The target is an Lrp/AsnC family transcriptional regulator from Microbacteriaceae.

Target sequence: MAALVGAVERPHEPITLDETDMALLRALAGDSRLSQRALAREVNMSAPAVAERLARLERLGVIKHYGIEVDWDRLGFDVVVYMPITLEAGGDLEPTIAAFRQIPELEELTVITGQYDLLARFRLSNHGHLRELLLDRLWQIPNVLRIETMLSLGNLIPTTYTARILGATPGLAEPAAE

Starting minibinder sequence: GESKEERRKEQEEMLDELVEELEEEVDQAREDLEKSDDQLAVIADFQEYMREFNEELQEIMDRFRQ

Here is the predicted structure of the unmutated complex.
């Protein structure tokens, strides 16, 4: 694990946001298509002032980017597999990570603690796709000692993480209600 | 070794059978979840199946890497 320090992003000093910043984030987390005019009304500011605030949040890295969430189930990619992975002790991790990076179906690879070393998440079109992934990719990856397969049977609490965390963050003022 | 082609074919056949079984078990578990009054019992049964699945998968992987 110590050998991974150079490959992992360093923690940032926490950025302190004022109540207007947090109100903007909360509004966008609820509906990121809100116009600057609509945002300005929600936070009682001019549209140019909102734009300046948003630009600052982007420069600070608080807002990483704007994107979409795709419903992959509707596109036929409804098999989600988590794979806890145990690595060989003392093995070189670089070839292992490089091999995982080449797998298009990989949604996330995380270093974890506990009885496993890595946790991978894959999104697949069907269970035959799992066969191909194992044979053609995963079982050829160097330094992998053990791979378990854990199928998702359902997502009980769909993520609205950003909205929930913004609502629970201490020190946030409620938007001005005037 | 000198039978790598035969070993790979055998591993592919074993994996094919295991994945076919998995597909059938997933279909059954999903149907049972829709119909059952005790969904946790259905999940527990499927988890027991998955433990056996993962043991067999590991054995196939171990042979693949020899």
């Amino acid at each position: 694990m110590a050998a991974l320090v150079g490959a992992v992003e360093r923690p940032h000093e926490p950025i302190t946001l004022d109540e207007t910043d947090m109100a903007l984030l909360r509004a966008l987390a609820g509906d990121s298509r809100l116009s600057q005019r609509a945002l300005a009304r929600e936070v009682n500011m001019s549209a140019p002032a909102v734009a300046e605030r948003l630009a600052r949040l982007e420069r600070l890295g608080v807002i990483k980017h704007y994107g979409i969430e795709v419903d992959w189930d509707r596109l036929g990619f409804d098999v989600v597999v988590y794979m806890p992975i145990t690595l060989e002790a003392g093995g070189d991790l670089e070839p292992t990570i490089a091999a995982f990076r080449q797998i298009p179906e990989l949604e996330e690879l995380t270093v974890i603690t506990g009885q496993y070393d890595l946790l991978a998440r894959f999104r697949l079109s069907n269970h035959g796709h799992l066969r191909e992934l194992l044979l053609d990719r995963l079982w050829q990856i160097p330094n992998v000692l053990r791979i378990e397969t854990m199928l998702s049977l359902g997502n009980l609490i769909p993520t609205t993480y950003t909205a929930r965390i913004l609502g629970a963050t201490p020190g946030l003022a409620e938007p001005a209600a005037e | 070794g000198e039978s790598k082609e035969e070993r790979r074919k055998e591993q592919e056949e074993m994996l094919d059978e295991l994945v076919e079984e998995l597909e059938e078990e997933v279909d059954q578990a999903r149907e049972d979840l829709e119909k059952s009054d005790d969904q946790l019992a259905v999940i527990a049964d499927f988890q027991e199946y998955m433990r056996e699945f993962n043991e067999e998968l590991q054995e196939i992987m171990d042979r693949f890497r020899q």

All structures here are modelled, and every statement about binding is a prediction drawn from them, not a measurement.

The first variant, Arg30Ala/Met50Phe/Phe53Trp, ranks far lower than the starting design. Originally, binder Phe53 rests on target Thr149, while binder Met50 and Arg30 only graze target Thr149 and Asp78, respectively. The variant cannot be placed reliably on the target, so its contacts are unknown. Two enlarged side chains a helical turn apart may crowd the target strand, but their effect cannot be separated from the loss of the arginine.

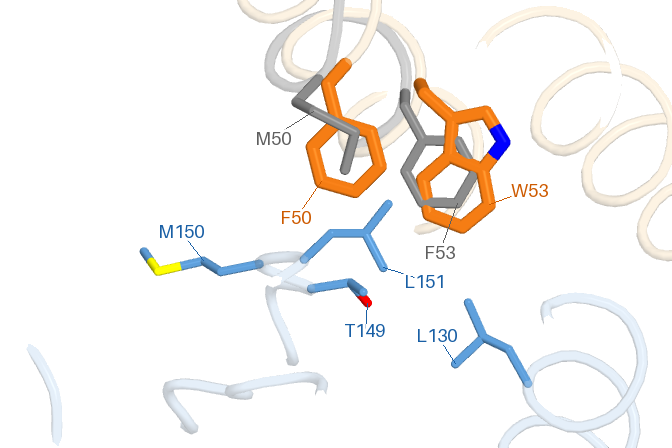
Met50Phe and Phe53Trp near target Leu130, Thr149, Met150 and Leu151, with old side chains in gray, new ones in orange and target residues in blue. These views use one predicted model apiece and draw its polar contacts as dashes; only those that persist from model to model count as bonds in the text.

With Val26His, the modelled interaction gets stronger. The binder's valine simply lies against target His127. Histidine keeps that contact, hydrogen-bonds to His127 and the backbone of target Ser152, and reaches target Leu151. Elsewhere, binder Arg30 gains a salt bridge and a backbone hydrogen bond with target Asp78, and binder Phe46 also meets Leu151. A ring that can both pack and hydrogen-bond seems to suit this partly polar site. The variant becomes the running best.

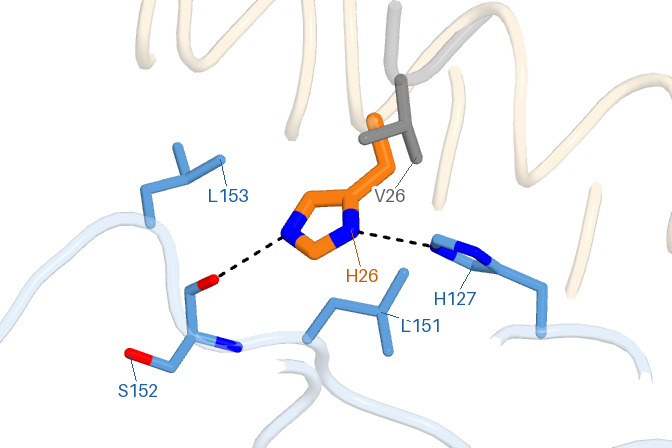
Val26His beside target His127, Leu151, Ser152 and Leu153.

Val19Met leaves predicted affinity about where it was. Valine touches target His127 and Arg131, whereas the longer methionine touches Leu130 and Arg131, and binder Met50 picks up target Leu151. One packing partner appears to be exchanged for another of similar worth, and the running best is unchanged.

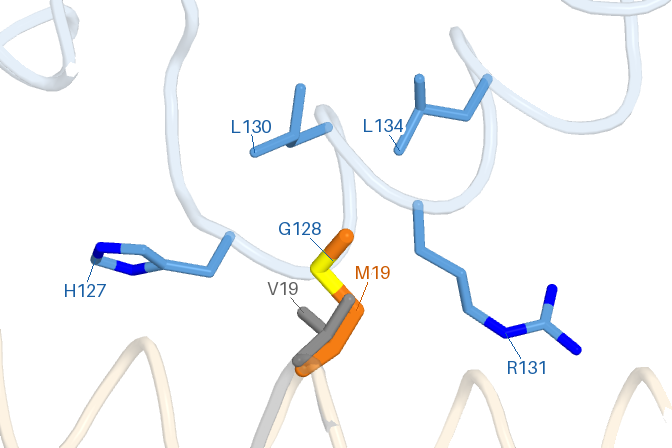
Val19Met among target His127, Leu130, Arg131 and Leu134.

Leu33Tyr/Ile43Glu/Ile60Val ranks about level with the running best and is not kept. Binder position 33 stays on target Leu153, and Glu43 now lies against that leucine, which Ile43 only brushed. The smaller Val60 still reaches target Trp139, and binder Arg65 gains a hydrogen bond to the backbone of target Ile141. These positions may be tolerant, although opposing effects could also cancel.

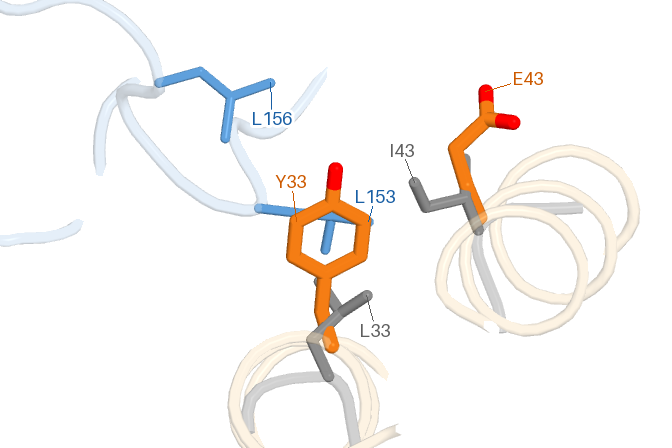
Leu33Tyr and Ile43Glu with target Leu153 and Leu156.

Predicted affinity falls sharply with His26Met/Phe53His/Arg65Ile, and no dependable bound arrangement emerges. Methionine cannot reproduce the hydrogen bonds from binder His26 to target His127 and Ser152. Histidine puts a more polar ring where binder Phe53 meets target Thr149, and isoleucine lacks the donor groups of Arg65, which bonds to the backbone of target Val144 in the running best. Any of these changes could contribute.

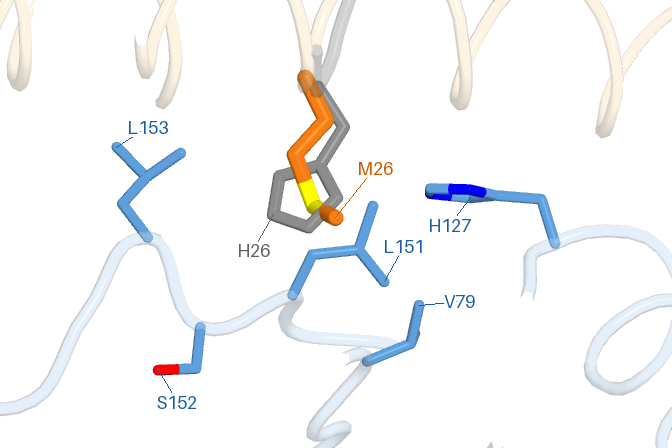
His26Met near target His127, Leu151, Ser152 and Leu153.

Phe64His makes no appreciable difference to predicted binding. The binder's phenylalanine lies against target Leu135 and Trp139, and histidine retains only the tryptophan. This suggests that a smaller, more polar ring suffices here and that the contact with Leu135 is dispensable. The running best keeps Phe64.

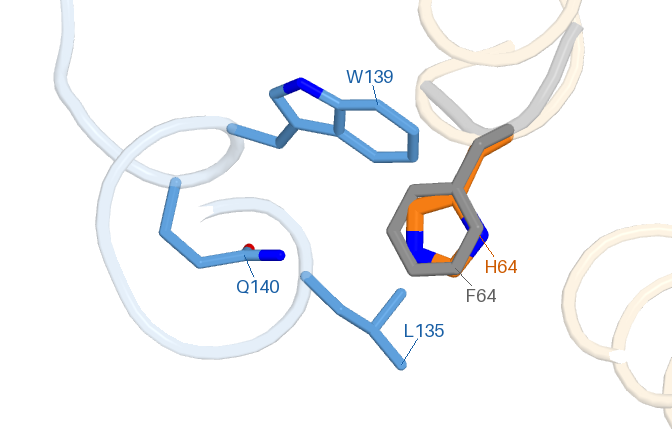
Phe64His next to target Leu135, Trp139 and Gln140.

Leu22Lys/Leu57Met/Phe64Leu is computed to be highly unfavorable. Binder Leu22 sits against target His127 and Leu151; lysine hydrogen-bonds to His127 but brings a charge beside target Leu130 and Leu151. Met57 keeps target Leu134 while losing Trp139, and Leu64 also leaves Trp139 and only skims Leu135. Binder Leu15 and Ile60 lose the tryptophan too. Both a charge among leucines and the loss of packing around Trp139 are plausible costs.

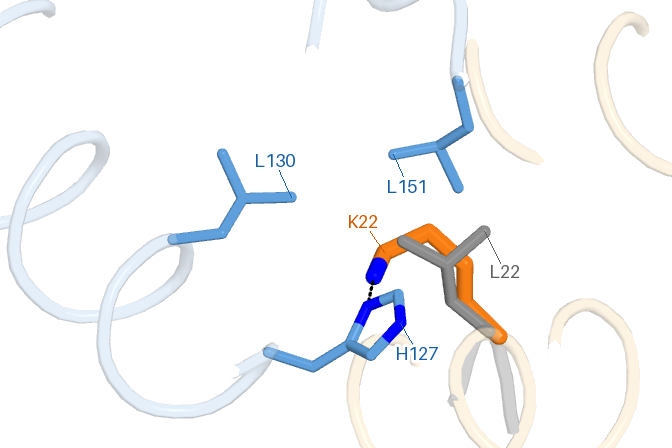
Leu22Lys with target His127, Leu130 and Leu151.

The modelled interaction becomes much weaker with Glu12Trp/Arg30Ile/Met61Val. Binder Trp12 adds target Arg131 to the existing contact with Leu135, but Ile30 cannot make the arginine's salt bridge and hydrogen bond with target Asp78. Val61 still touches target Trp139, although binder Leu57 no longer does, and binder Gln58 loses its bond to the backbone of target Leu145. The lost polar anchors may outweigh the added packing, though no single mutation can be blamed.

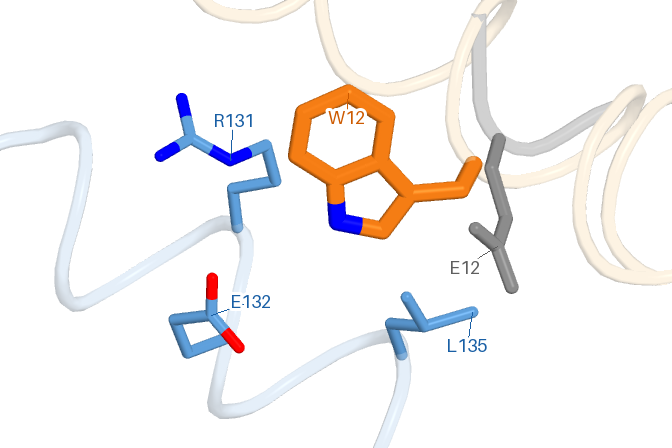
Glu12Trp beside target Arg131, Glu132 and Leu135.

Glu48Ala is computed to be essentially neutral. Neither glutamate nor alanine at this position on the binder's second helix makes a persistent contact with the target, which probably explains why removing the charge matters so little. The mutation is not carried forward.

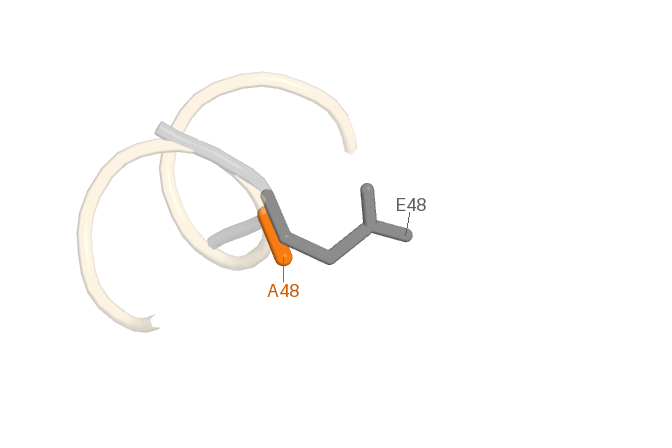
Glu48Ala, with no target residue near enough to be drawn.

Glu12Phe is predicted to diminish binding. Both the old and the new binder side chain lie against target Leu135, so the contacts do not explain the decline. One possibility is that glutamate offers a favorable longer-range attraction to nearby target Arg131, which an aromatic ring does not replace.

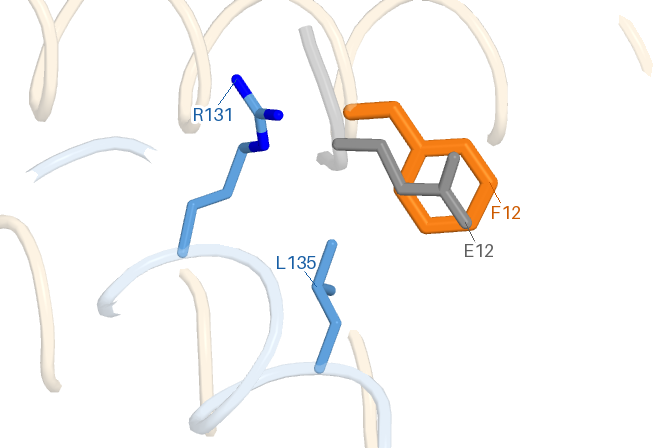
Glu12Phe near target Arg131 and Leu135.

Phe46Val/Asn54His/Leu57Tyr ranks far below the running best. Binder Phe46 covers target Leu151 and Leu153, whereas valine scarcely reaches Leu153. His54 preserves the asparagine's contacts with target Glu148 and Thr149, including the backbone hydrogen bond. Tyr57 hydrogen-bonds to target Trp139 and the Leu134 backbone but gives up packing against the tryptophan. Binder Leu15 also loses target Arg131 and Trp139, and binder Leu22 loses His127. The new hydrogen bonds apparently cannot make up for the disrupted packing.

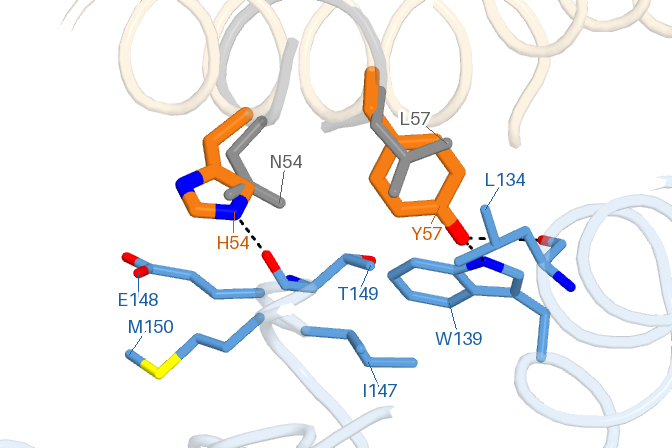
Leu57Tyr and Asn54His with target Leu134, Trp139, Glu148 and Thr149.

For Leu15Asp/Met50Lys/Phe53Leu, predicted affinity drops steeply, and the binder's position on the target becomes uncertain. In the running best, binder Leu15 contacts target Arg131 and Trp139, while Met50 and Phe53 contact target Thr149. Introducing charges at two nonpolar contact positions probably carries a desolvation cost, and the smaller Leu53 may fill its space less well. Their separate contributions are unresolved.

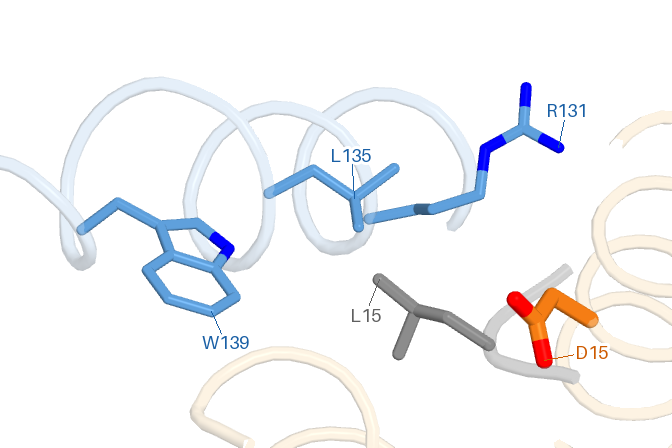
Leu15Asp near target Arg131, Leu135 and Trp139.

Val19Met/Glu21Thr/Met61Tyr is predicted to boost binding and becomes the running best. Binder Tyr61 keeps the methionine's contact with target Trp139 and adds a hydrogen bond to the backbone of target Val144. Binder Arg65 leaves that backbone for a salt bridge with target Glu88, and binder Arg8 pairs with target Asp136. Met19 again trades target His127 for Leu130, and position 21 stays off the interface. Binder Met50 gains target Leu151, while Phe53 and Phe64 lose target Thr149 and Leu135, respectively. Since Val19Met alone was neutral, the tyrosine is a plausible contributor, but it is not tested separately, and all three mutations are carried forward.

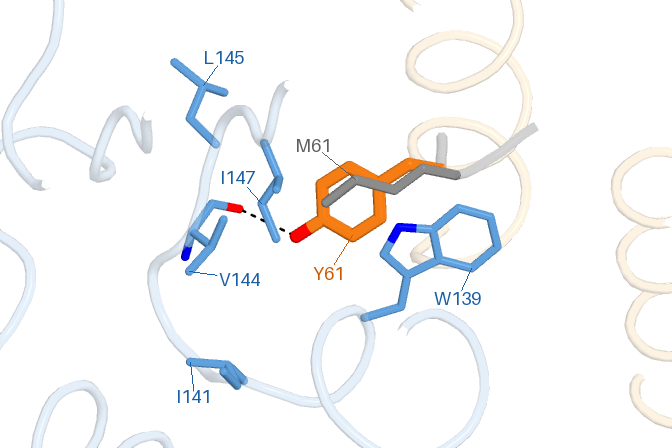
Met61Tyr among target Trp139, Ile141, Val144, Leu145 and Ile147.

Glu23Lys/Glu34Arg/Tyr49Gln ranks lower than this new running best. Binder position 23 touches target His127 with either side chain, and positions 34 and 49 have no lasting target contact before or after. Binder Arg8 loses its salt bridge to target Asp136 and Arg30 loses target Leu153, although Phe53 regains target Thr149. Contacts at the mutated sites do not account for the result, which may reflect the added positive charge or altered packing within the binder.

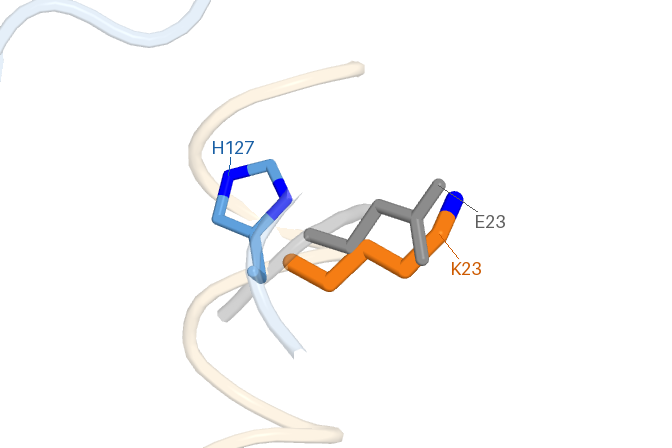
Glu23Lys beside target His127.

Arg30Ile/Met50Leu/Asn54Gln weakens the modelled interaction. Binder Ile30 forfeits the arginine's bonds to target Asp78 and only grazes Leu153, while Leu50 largely withdraws from target Thr149 and Leu151. Gln54 keeps the hydrogen bond to the Thr149 backbone and adds one to that of target Ile147. A salt bridge forms between binder Glu55 and target Arg146 as that between binder Arg8 and target Asp136 disappears. Both variants containing Arg30Ile fare poorly, which is consistent with a useful link to Asp78, though neither isolates it.

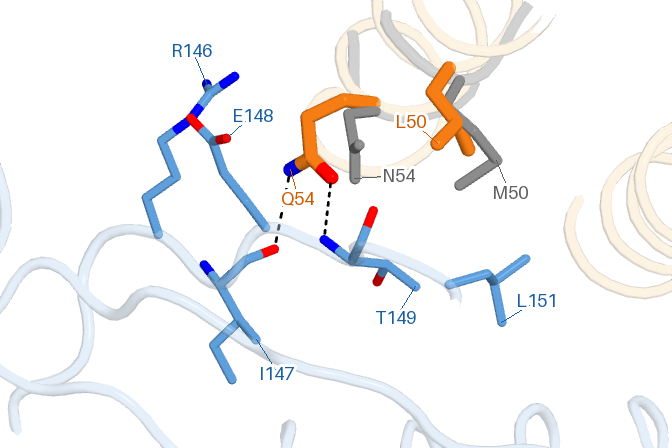
Asn54Gln and Met50Leu along target Ile147, Glu148, Thr149 and Leu151.

Leu15Gln causes a large fall in predicted affinity. The binder's leucine nestles among target Arg131, Leu135 and Trp139, whereas glutamine retains only Leu135. The losses extend along the first helix, where binder Arg8, Glu12 and Leu22 part from target Asp136, Leu135 and His127, respectively. As a single mutation, this is good evidence that a hydrophobic side chain at position 15 helps seat the helix.

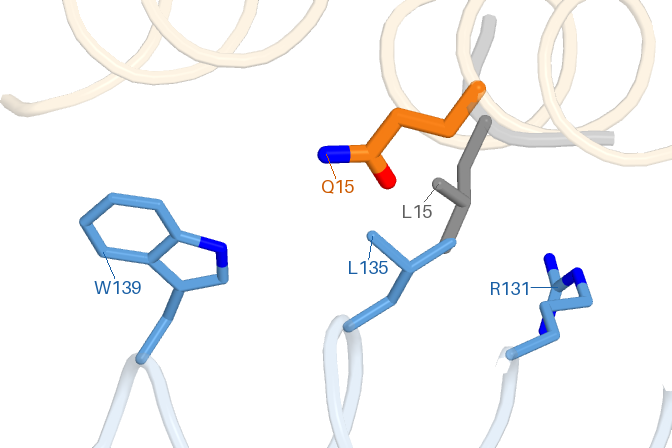
Leu15Gln with target Arg131, Leu135 and Trp139.

Met19Glu is computed to be unfavorable. Binder Met19 rests on target Leu130 and Arg131. Glutamate leaves Leu130, lies against target His127, Gly128 and Arg131, and hydrogen-bonds to the Gly128 backbone, but forms no salt bridge with the arginine. Because valine and methionine perform alike here, the site seems to prefer a nonpolar residue, and the new bond may not repay the cost of desolvating a carboxylate.

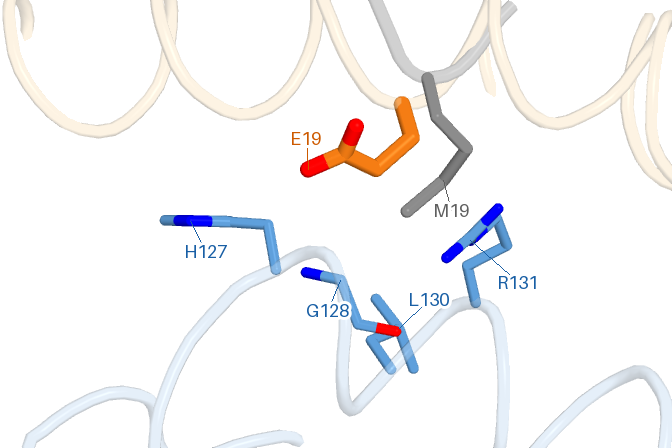
Met19Glu among target His127, Gly128, Leu130 and Arg131.

With Leu15Met/Asp16Trp/His26Thr, the modelled interaction gets far weaker. Binder Met15 keeps the leucine's partners and adds target Leu134. Trp16 still lies against target Arg131 but lacks the aspartate's salt bridge, and Thr26 touches target His127 and Leu151 without the histidine's hydrogen bonds. Binder Arg30 also loses its salt bridge to target Asp78 and its contact with Leu153. Since packing at the mutated positions survives, the missing polar interactions are the likelier cause.

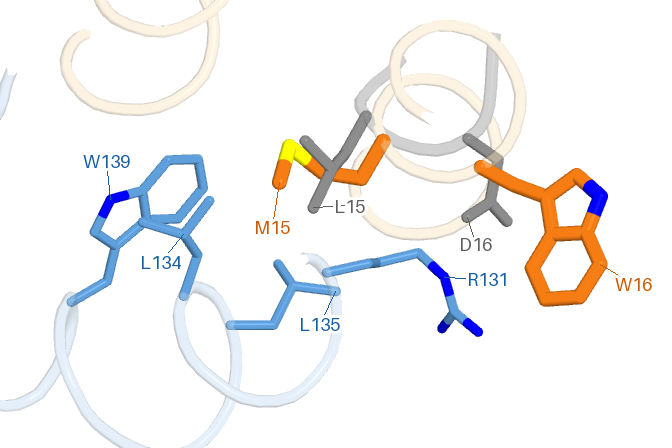
Leu15Met and Asp16Trp near target Arg131, Leu134, Leu135 and Trp139.

The best design overall is Val19Met/Glu21Thr/Val26His/Met61Tyr. It ranks far higher than the starting design, and its interface is predicted with confidence.

Final sequence: GESKEERRKEQEEMLDELMETLEEEHDQAREDLEKSDDQLAVIADFQEYMREFNEELQEIYDRFRQ

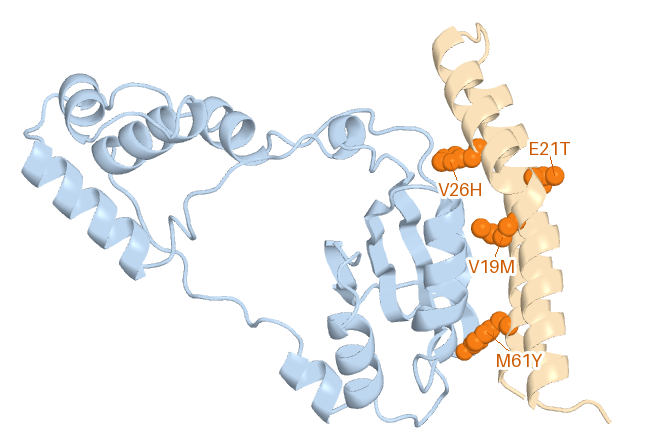
The final complex, with the target in pale blue, the binder in pale orange and the side chains that differ from the start as orange spheres.

The predictions favor a binder whose two helices cover the target's nonpolar surface and secure it with well-placed polar bonds. Around target Leu134, Leu135 and Trp139, the packing comes from binder Leu15, Leu57, Ile60 and Tyr61, with the clearest need for a hydrophobic side chain at position 15. Valine or methionine suits position 19, while binder Leu22, Phe46 and Met50 supply nonpolar contacts around target Leu151.

Among polar residues, the best supported is binder His26, which bridges target His127 and the Ser152 backbone. Variants with several mutations also suggest keeping an acid at position 16 for target Arg131, arginine at 30 for target Asp78, and tyrosine at 61 for the backbone of target Val144. Binder Asn54 and Gln58 add hydrogen bonds to the backbone of the target strand. Position 48 tolerates alanine, and position 64 tolerates histidine.

The predictions disfavor glutamine at binder position 15, glutamate at 19 and phenylalanine at 12. Less directly, they argue against placing charges within the nonpolar face, thinning the packing around target Trp139, and giving up salt bridges for extra bulk. An added hydrogen bond appears to help only when the surrounding packing is largely preserved.